Researcher: Our target is a flavodoxin domain protein from Megasphaera, a family known for binding a flavin cofactor. What surface does the binder cover? Here are the two chains.

Target: MKSIVLYSSFTGRTKAVAEAVASGLPQGTPCVSVEHIPDDIDSYDCVFFGCWVHDGVADEGSQQVLGKLHNKHIAVFATMAEDPFSDEASKSLHNAIEILPPGSRVDGTYITIVQSKEHFMDMITETPHDMDLSGARLFAENTFSRILAA
Starting binder: SKHKLSKTQTISKNATLKEAGKALKEMLDDAMDFMGMKGVKFSDEELKELIDIIKAKDPSLSDVEALQTLYENSIKYLAENYGGFFYTLPIVN

Structure prediction before any mutation:
């Protein structure tokens, strides 16, 4: 079972979440930006795709890639600046999944809030900032285990 | 690209604390909108907190110098993480 994590590089917080997702997958799982998708992307059994969502849509780079993924197992995770339990969060994740080719199998979904103002304030004052990334790692572990059991 | 913001702010070499604070506040507020946090603003209290943190790390800085450091750090962060955000602050004599 060969896996890869792809993420949109629009925000640095999506990259951090993507790296946490990769940490819940087998050692050596690639974690790459959509700008550096490997030529052998179709050889992967599982793609964990991460995007930033805002105003009900995924970022444009994510949309272009999502529509071209034909891998057997897809998992989608999203990051946003607002409440992940809101109607906007649900719509945004749904709309991202709907971009996948018809008949695509989605084996897992995850959405998390990134506290951009507080994180930004920490970064510009050079203050250490701890993100709680345990949910992303757990999502990856659980989704991969389900894929293996199928 | 569609997701860009480019502005030039001009400030005197001898800028007052009020002038420097206004320049920083405008840039930070625009950064919030640019990052998708529409309508999120920085209060004067938050600006003071940011200044205090910077000066705690380098007590030799004046308030104006701390604001300038925050401005520069903000541009660096946005450039590294959010292509298309371009603020410049030319200091004029």
């Amino acid at each position: 079972m060969k896996s890869i994590v792809l993420y949109s590089s629009f925000t640095g917080r999506t990259k951090a979440v993507a790296e946490a997702v990769a940490s819940g997958l087998p050692q050596g799982t690639p974690c790459v930006s959509v700008e550096h998708i490997p030529d052998d992307i179709d050889s992967y059994d599982c793609v964990f795709f991460g995007c930033w969502v805002h105003d009900g849509v995924a970022d444009e780079g994510s949309q272009q890639v999502l529509g071209k993924l034909h891998n057997k197992h897809i998992a989608v995770f999203a990051t946003m600046a607002e409440d992940p339990f809101s109607d906007e969060a649900s719509k945004s994740l749904h709309n991202a999944i709907e971009i996948l080719p018809p008949g695509s199998r989605v084996d897992g979904t995850y959405i998390t809030i990134v506290q951009s103002k507080e994180h930004f304030m920490d970064m510009i004052t050079e203050t250490p900032h701890d993100m709680d990334l345990s949910g992303a790692r757990l999502f990856a572990e659980n989704t991969f285990s389900r894929i293996l059991a199928a | 690209s569609k997701h860009k913001l480019s502005k030039t702010q001009t400030i005197s070499k001898n800028a007052t604390l009020k002038e420097a604070g206004k320049a920083l506040k405008e840039m930070l507020d625009d950064a919030m909108d640019f990052m998708g946090m529409k309508g999120v603003k920085f209060s004067d209290e938050e600006l003071k907190e940011l200044i205090d943190i910077i000066k705690a790390k380098d007590p030799s800085l004046s308030d104006v110098e701390a604001l300038q450091t925050l401005y520069e750090n903000s541009i660096k962060y946005l450039a590294e993480n959010y292509g298309g955000f371009f603020y410049t602050l030319p200091i004029v004599n």

Modeller: It covers a mostly greasy patch edged with charge. The target's F120, M121, I124 and T125 form a helical ridge, with K117 at one end. Around them lie F10 and T11 in one loop, A81 and E82 in another stretch, and D55 in a third. The 93-residue minibinder meets the ridge with three helices: L28, M32 and M35 from the first, L50, I53 and I54 from the second, L70, N73 and Y77 from the third. Its E46 pairs with K117. Bear in mind that structures and binding outcomes alike are calculated here, never measured.

Researcher: The starting design is the first reference. Round one combines M37L, in the loop after helix 1, with Y87K, in the second strand. What happens?

Modeller: The pair is predicted to be neutral, so the reference stays. M37 lies against the target's S116; L37 keeps that contact and adds A81. Position 87 doesn't touch the target with either residue. Leucine is also hydrophobic, which probably explains why so little changes.

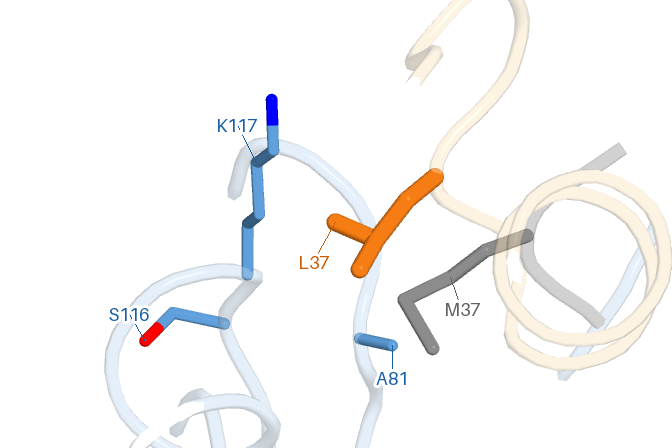
M37L beside the target's A81, S116 and K117, with the old side chain gray, the new one orange and target residues blue. Only one of the repeated predictions is pictured each time, with dashes for its possible hydrogen bonds; the text counts only contacts that most of the models share.

Researcher: Next come E46L and L50E, both on helix 2.

Modeller: Together they are predicted to impair binding severely, and the reference stands. E46 had a salt bridge with the target's K117, and L50 sat against M121, I124 and T125. With both changed, the model finds no placement it trusts. The likely reason is a double mismatch: a greasy residue facing a lysine, and a charge facing a greasy ridge. The round can't separate the two.

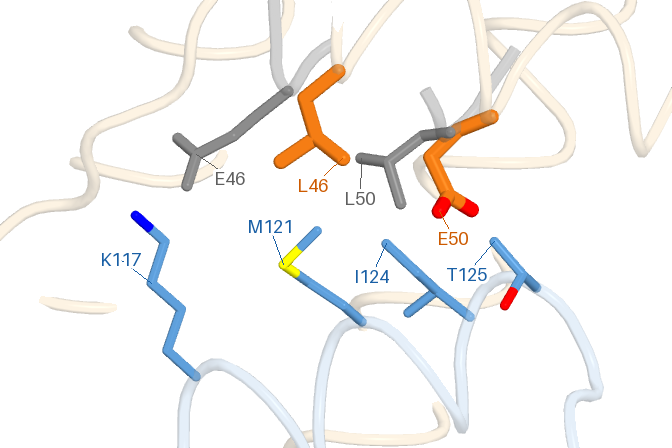
L50E and E46L laid onto the earlier design's pose, near the target's K117, M121, I124 and T125.

Researcher: What about S6T, in the first strand, with E46D on helix 2?

Modeller: Computed binding goes up by a large margin, and this double mutant becomes the reference. D46 keeps the salt bridge with the target's K117, while position 6 has no target contact before or after. Elsewhere, M37 now reaches A81 and the backbone of N81 bonds to T11, though F42 leaves F120. Those shifts may help, but the contacts don't really explain so large a gain.

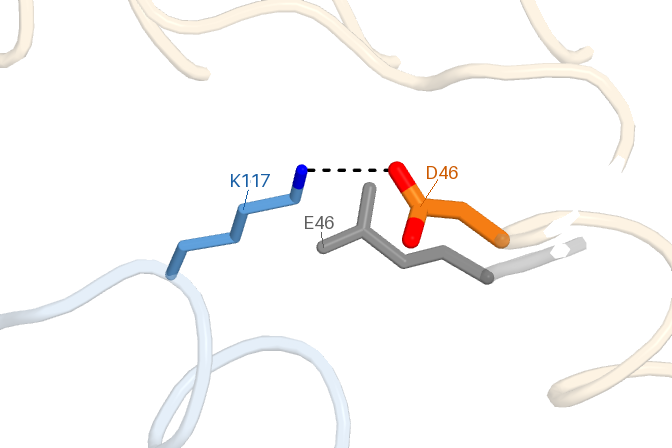
E46D facing the target's K117.

Researcher: Now L50R and I54M, again on helix 2.

Modeller: This pair comes out behind in the prediction, so it is dropped. R50 gains a salt bridge with the target's D122 and a side-chain bond to the backbone of M121, but loses L50's contact with I124. M54 only grazes T125, where I54 sat firmly. Contacts from H3 to F10 and W52 disappear too. New polar bonds apparently don't repay the lost greasy contact.

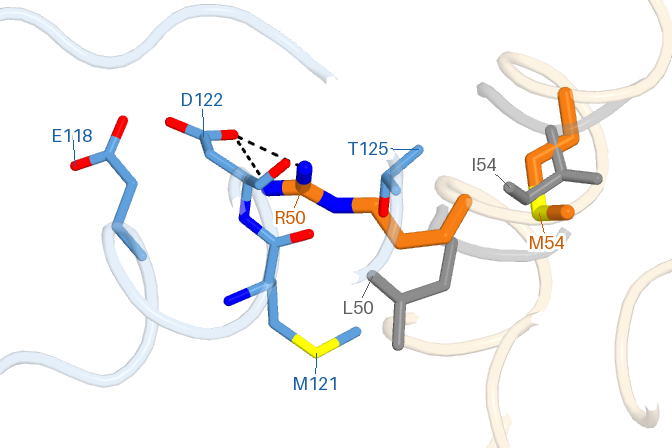
L50R and I54M in the new pose, with the old binder laid over it, near the target's E118, M121, D122 and T125.

Researcher: Round five pairs M37T with Y77Q, on helix 3.

Modeller: It is expected to hurt binding badly; the reference is unchanged. M37 touched the target's A81, Q115 and S116, whereas T37 merely brushes A81 and E82. Y77 bonded to Q115 and lay against H119, F120 and M123; Q77 keeps only M123. Both new side chains are smaller and cover less of the surface, which probably matters, though their shares can't be told apart.

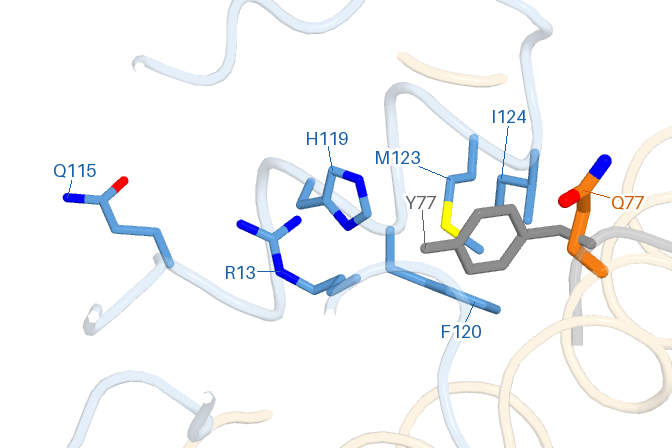
Y77Q among the target's R13, Q115, H119, F120, M123 and I124.

Researcher: And M35E on helix 1, with K38Y in the loop that follows?

Modeller: The two are predicted to be strongly deleterious, and the reference holds. M35 was nestled against the target's Q115 and F120, while K38 lightly touched D55. The model can't settle on a reliable pose for the variant. A negative charge beside F120 is a plausible cause, but K38Y may contribute.

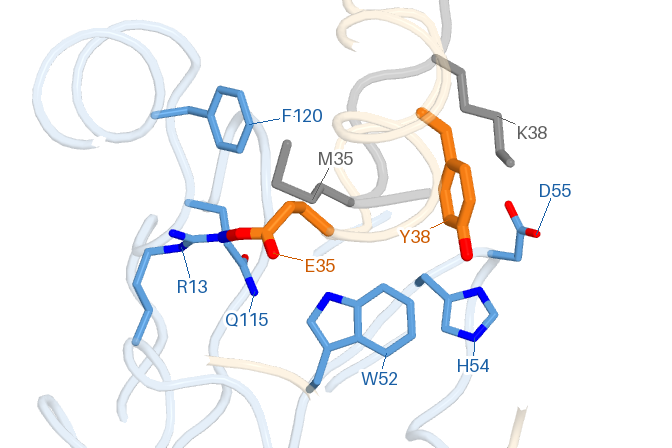
M35E and K38Y near the target's R13, W52, H54, D55, Q115 and F120.

Researcher: Then L28A and A31L, which shift bulk along helix 1.

Modeller: Computed binding goes down sharply, so neither is kept. A28 and L31 both touch the target's F120, but M35 loses its hold on that ring. Y77's bond to Q115 and H3's contact with W52 also vanish. The redistributed bulk probably disturbs the packing around F120, even though the ring stays covered.

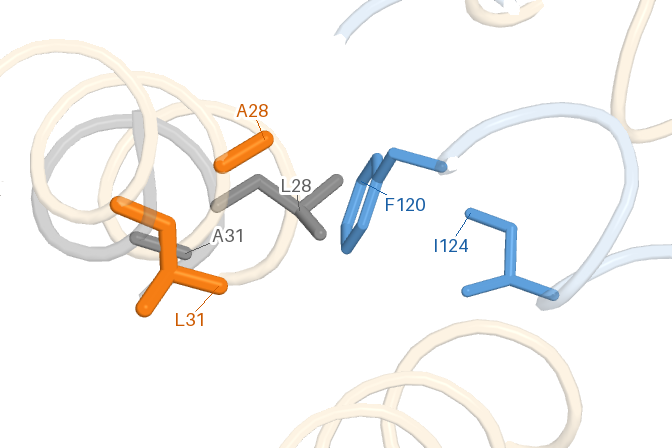
L28A and A31L around the target's F120 and I124.

Researcher: Round eight is L47I, on helix 2, plus G83S, in the loop after helix 3.

Modeller: Binding is predicted to improve clearly, and both mutations join the reference. Position 47 stays away from the target. G83 hardly met F10; S83 rests against it and bonds to its backbone through both its own backbone and its side chain. Serine's hydroxyl offers a bond that glycine cannot, a likely source of the gain, though L47I isn't ruled out.

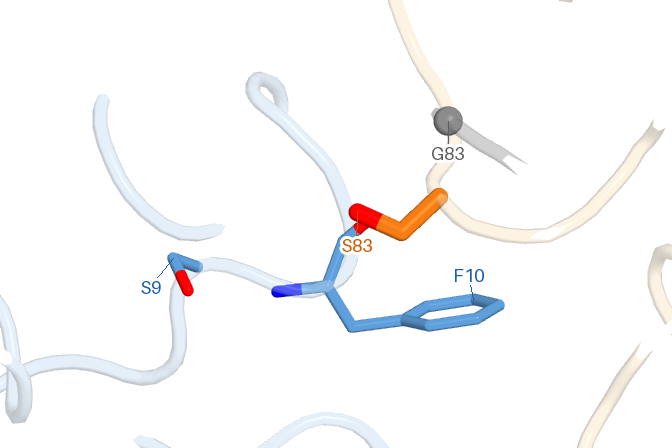
G83S beside the target's S9 and F10.

Researcher: D63N, on helix 3, and F86Q, in the second strand, come next.

Modeller: The pair comes out ahead in the prediction by a plain margin, and becomes the reference. Neither position touches the target, before or after. M37 regains contact with Q115 as Y82 stops leaning on it. That small exchange doesn't account for the improvement, so its cause remains open.

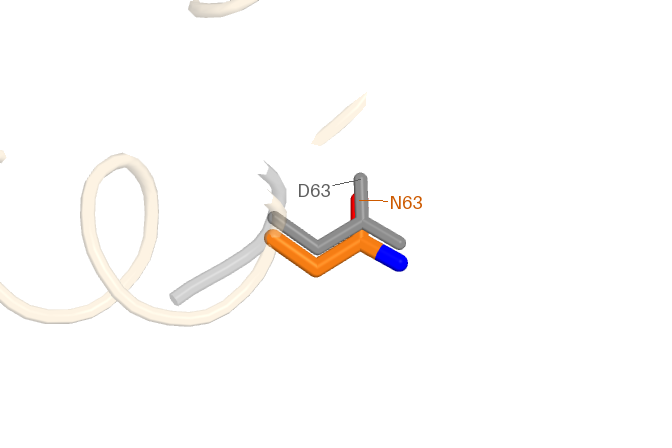
D63N on helix 3, with no target residue close enough to be drawn.

Researcher: What do A23S and M27F do, both on helix 1?

Modeller: They are expected to hurt a great deal, leaving the reference in place. Neither residue meets the target in either version. Even so, H3 and F34 let go of the target's F10, and M37 leaves E82, while F42 gains F120. The effect must be indirect; perhaps the larger ring at 27 shifts the binder itself, but the contacts can't confirm that.

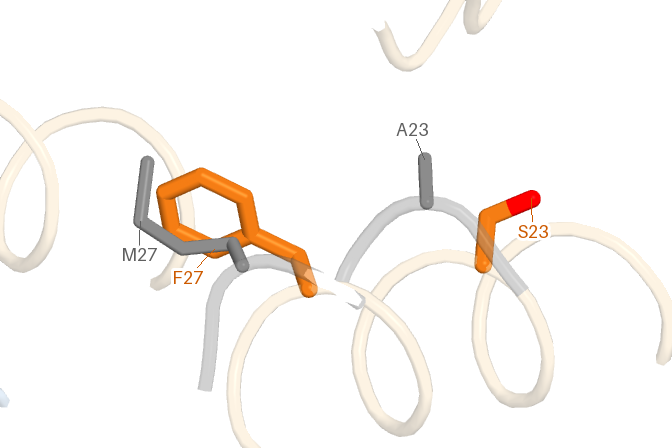
A23S and M27F on helix 1, with no target residue close enough to be drawn.

Researcher: Back to the loop after helix 3, with Y82F and S83T.

Modeller: This combination is predicted to impair binding, and the reference stays. F82 still lies against the target's F10 and T11 but loses tyrosine's bond to Q115. T83 keeps both bonds to F10's backbone, yet no longer rests against that residue. Phenylalanine lacks the hydroxyl, so the missing polar bond is a reasonable suspect.

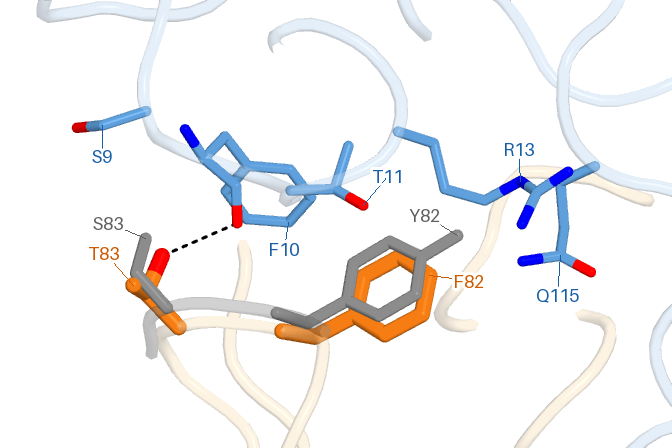
Y82F and S83T near the target's S9, F10, T11, R13 and Q115.

Researcher: Now larger rings: L28F on helix 1 and I53Y on helix 2.

Modeller: Computed binding falls heavily, so both are discarded. F28 keeps the target's F120 and adds I124, and Y53 still meets T125. But Y77 trades its packing against H119 for a bond, and M37 loses E82. More local contact doesn't mean a better prediction here; the added bulk may be hard to fit.

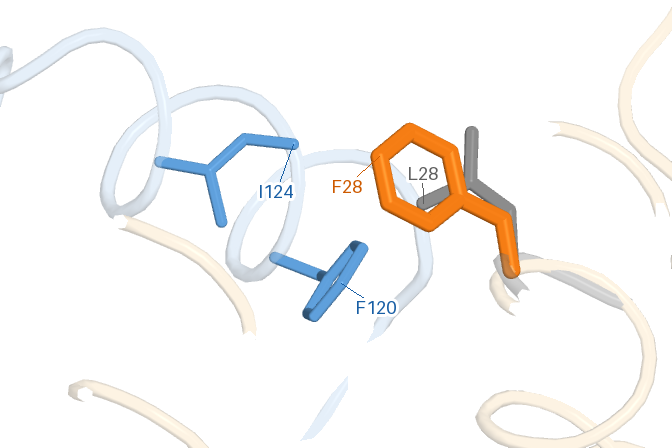
L28F against the target's F120 and I124.

Researcher: Y82L and S83L put two leucines in the loop after helix 3.

Modeller: That is predicted to be highly deleterious, and the reference survives. L82 only skims the target's F10 and T11 and has no bond to Q115. L83 loses both bonds to F10's backbone and lightly touches S9, F10 and the target's E35. Leucine's side chain can't form hydrogen bonds, which fits the loss.

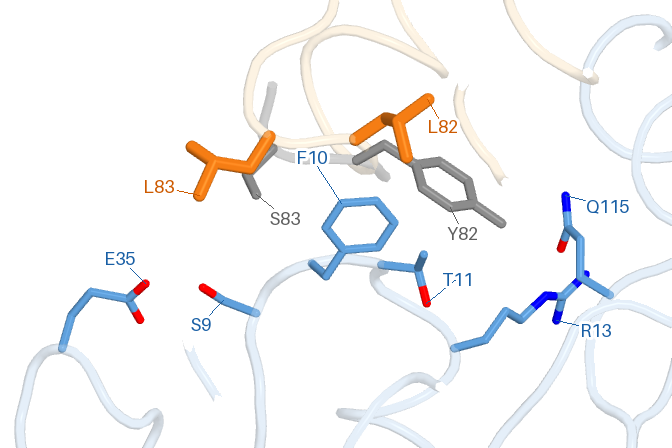
Y82L and S83L near the target's S9, F10, T11, R13, E35 and Q115.

Researcher: And L28V with I54M, milder changes on helices 1 and 2?

Modeller: No real change is predicted, so the reference is kept as it was. V28 still covers the target's F120, and M54 still covers T125. L70 and N73 pick up contacts with T125 and E126, while M37 loses E82. All the side chains involved are hydrophobic, which probably keeps the balance level.

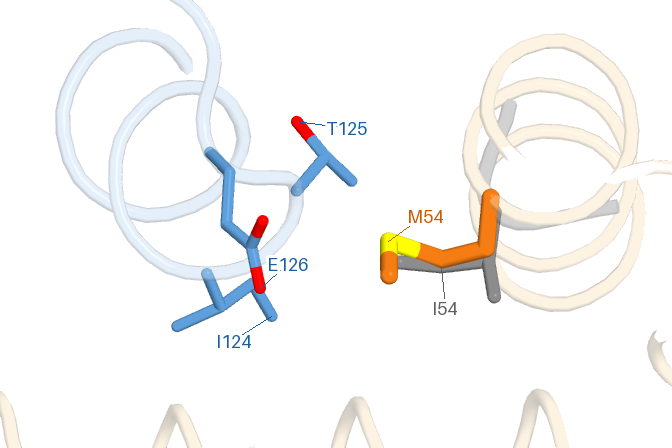
I54M beside the target's I124, T125 and E126.

Researcher: Next, S74K and N81E, both on helix 3.

Modeller: Binding is predicted to suffer greatly, and the mutations are rejected. K74 settles against the target's F120, which S74 only brushed. E81 keeps a backbone bond to G12 but loses the one N81's backbone made to T11. K38 also loses its salt bridge with D55, and F34 its contact with F10. Introducing two charges may unsettle this edge, but which one matters is unclear.

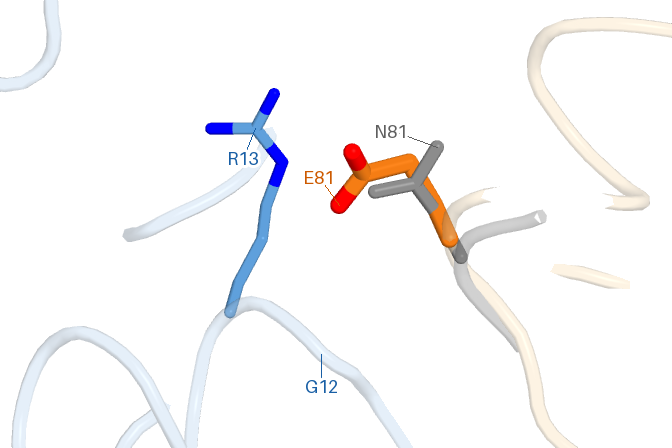
N81E near the target's G12 and R13.

Researcher: M35R, on helix 1, and I54R, on helix 2?

Modeller: The two arginines come out far behind in the prediction; the reference remains. M35 had covered the target's Q115 and F120, and I54 had covered T125. The model gives no dependable pose with both replaced. Long charged side chains probably suit these largely hydrophobic contacts poorly.

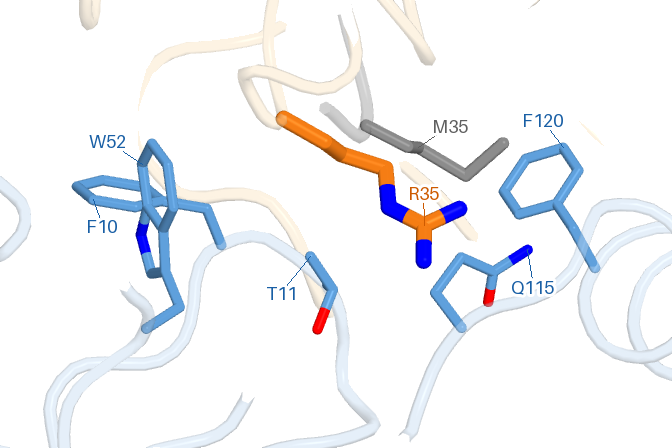
M35R near the target's F10, T11, W52, Q115 and F120.

Researcher: M37S with L50M, then.

Modeller: They are predicted to be severely harmful, so the reference doesn't move. M50 keeps the target's M121 and I124 and even adds T125. S37, though, just grazes A81 and Q115, where M37 also covered E82 and S116. The short polar serine is the likelier culprit, although the pair was never split.

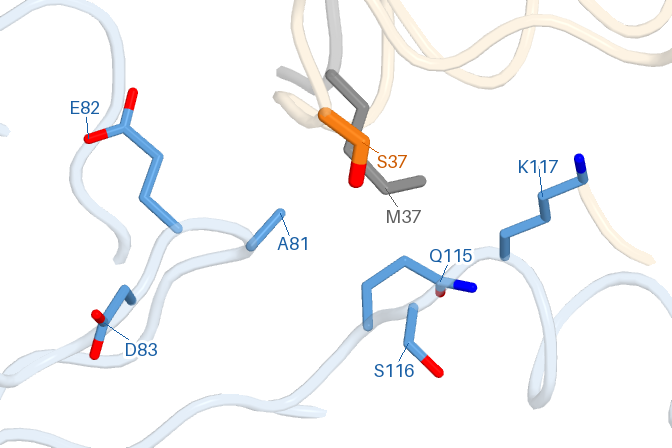
M37S near the target's A81, E82, D83, Q115, S116 and K117.

Researcher: And K38W, in the loop after helix 1, with L50K on helix 2?

Modeller: This is expected to weaken binding strongly, and it isn't carried forward. W38 lies against the target's D55 but can't replace lysine's salt bridge. K50 holds M121 and gains T125, yet loses I124. N81's backbone bond to G12 goes as well. Lost charge pairing at one site and lost greasy contact at the other both fit the result.

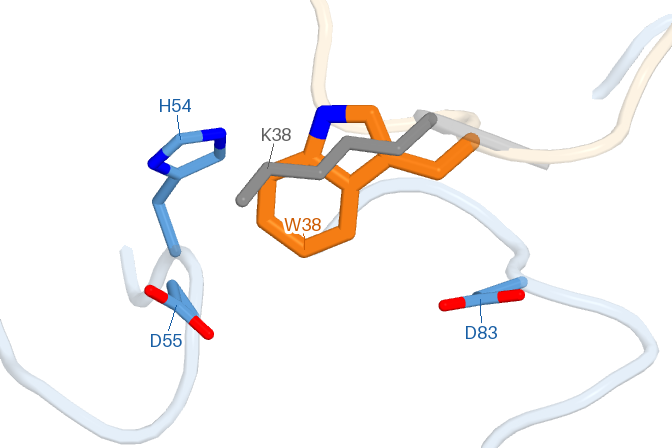
K38W near the target's H54, D55 and D83.

Researcher: Which design leads overall?

Modeller: The one from the D63N and F86Q round. It carries S6T, E46D, L47I, D63N, G83S and F86Q, and is predicted to bind far better than the start.

Best design: SKHKLTKTQTISKNATLKEAGKALKEMLDDAMDFMGMKGVKFSDEDIKELIDIIKAKDPSLSNVEALQTLYENSIKYLAENYSGFQYTLPIVN

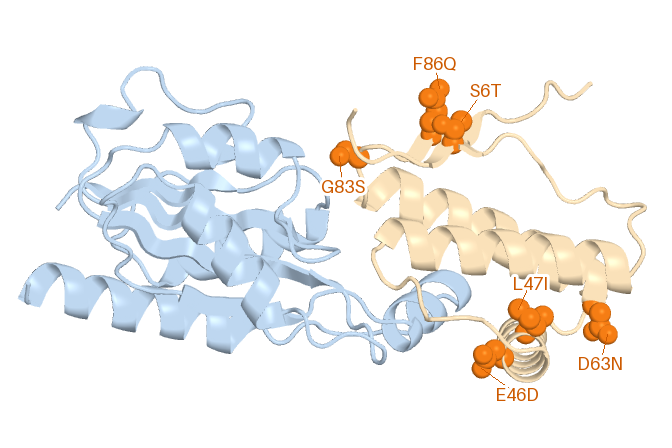
The whole final complex, with the target pale blue, the binder pale orange and the side chains that differ from the start as orange spheres.

Researcher: So what does this target want from a binder?

Modeller: The predictions favor a hydrophobic core over the target's F120, M121, I124 and T125. At L28, valine is tolerated, while alanine and phenylalanine each appeared in a poor pair. M35 and L50 should stay uncharged and greasy: every charged replacement came in a losing pair. I54 accepts methionine in one pairing, but arginine there is suspect.

At M37, a long hydrophobic side chain looks best; leucine is neutral, while threonine and serine appear in losing pairs. Y77 seems worth keeping for its broad contact.

Around that core, polar groups need partners. An acid at 46, aspartate in the best design, faces K117, and K38 faces D55. Y82 offers both a ring and a bond to Q115, and S83 bonds to F10's backbone.

Avoid charges against the ridge, short polar residues at 37 and leucines at 82 and 83. Be wary, too, of changes away from the interface: some accompany large predicted shifts that the contacts don't explain. Since every round paired two mutations, these remain leanings rather than proven single effects.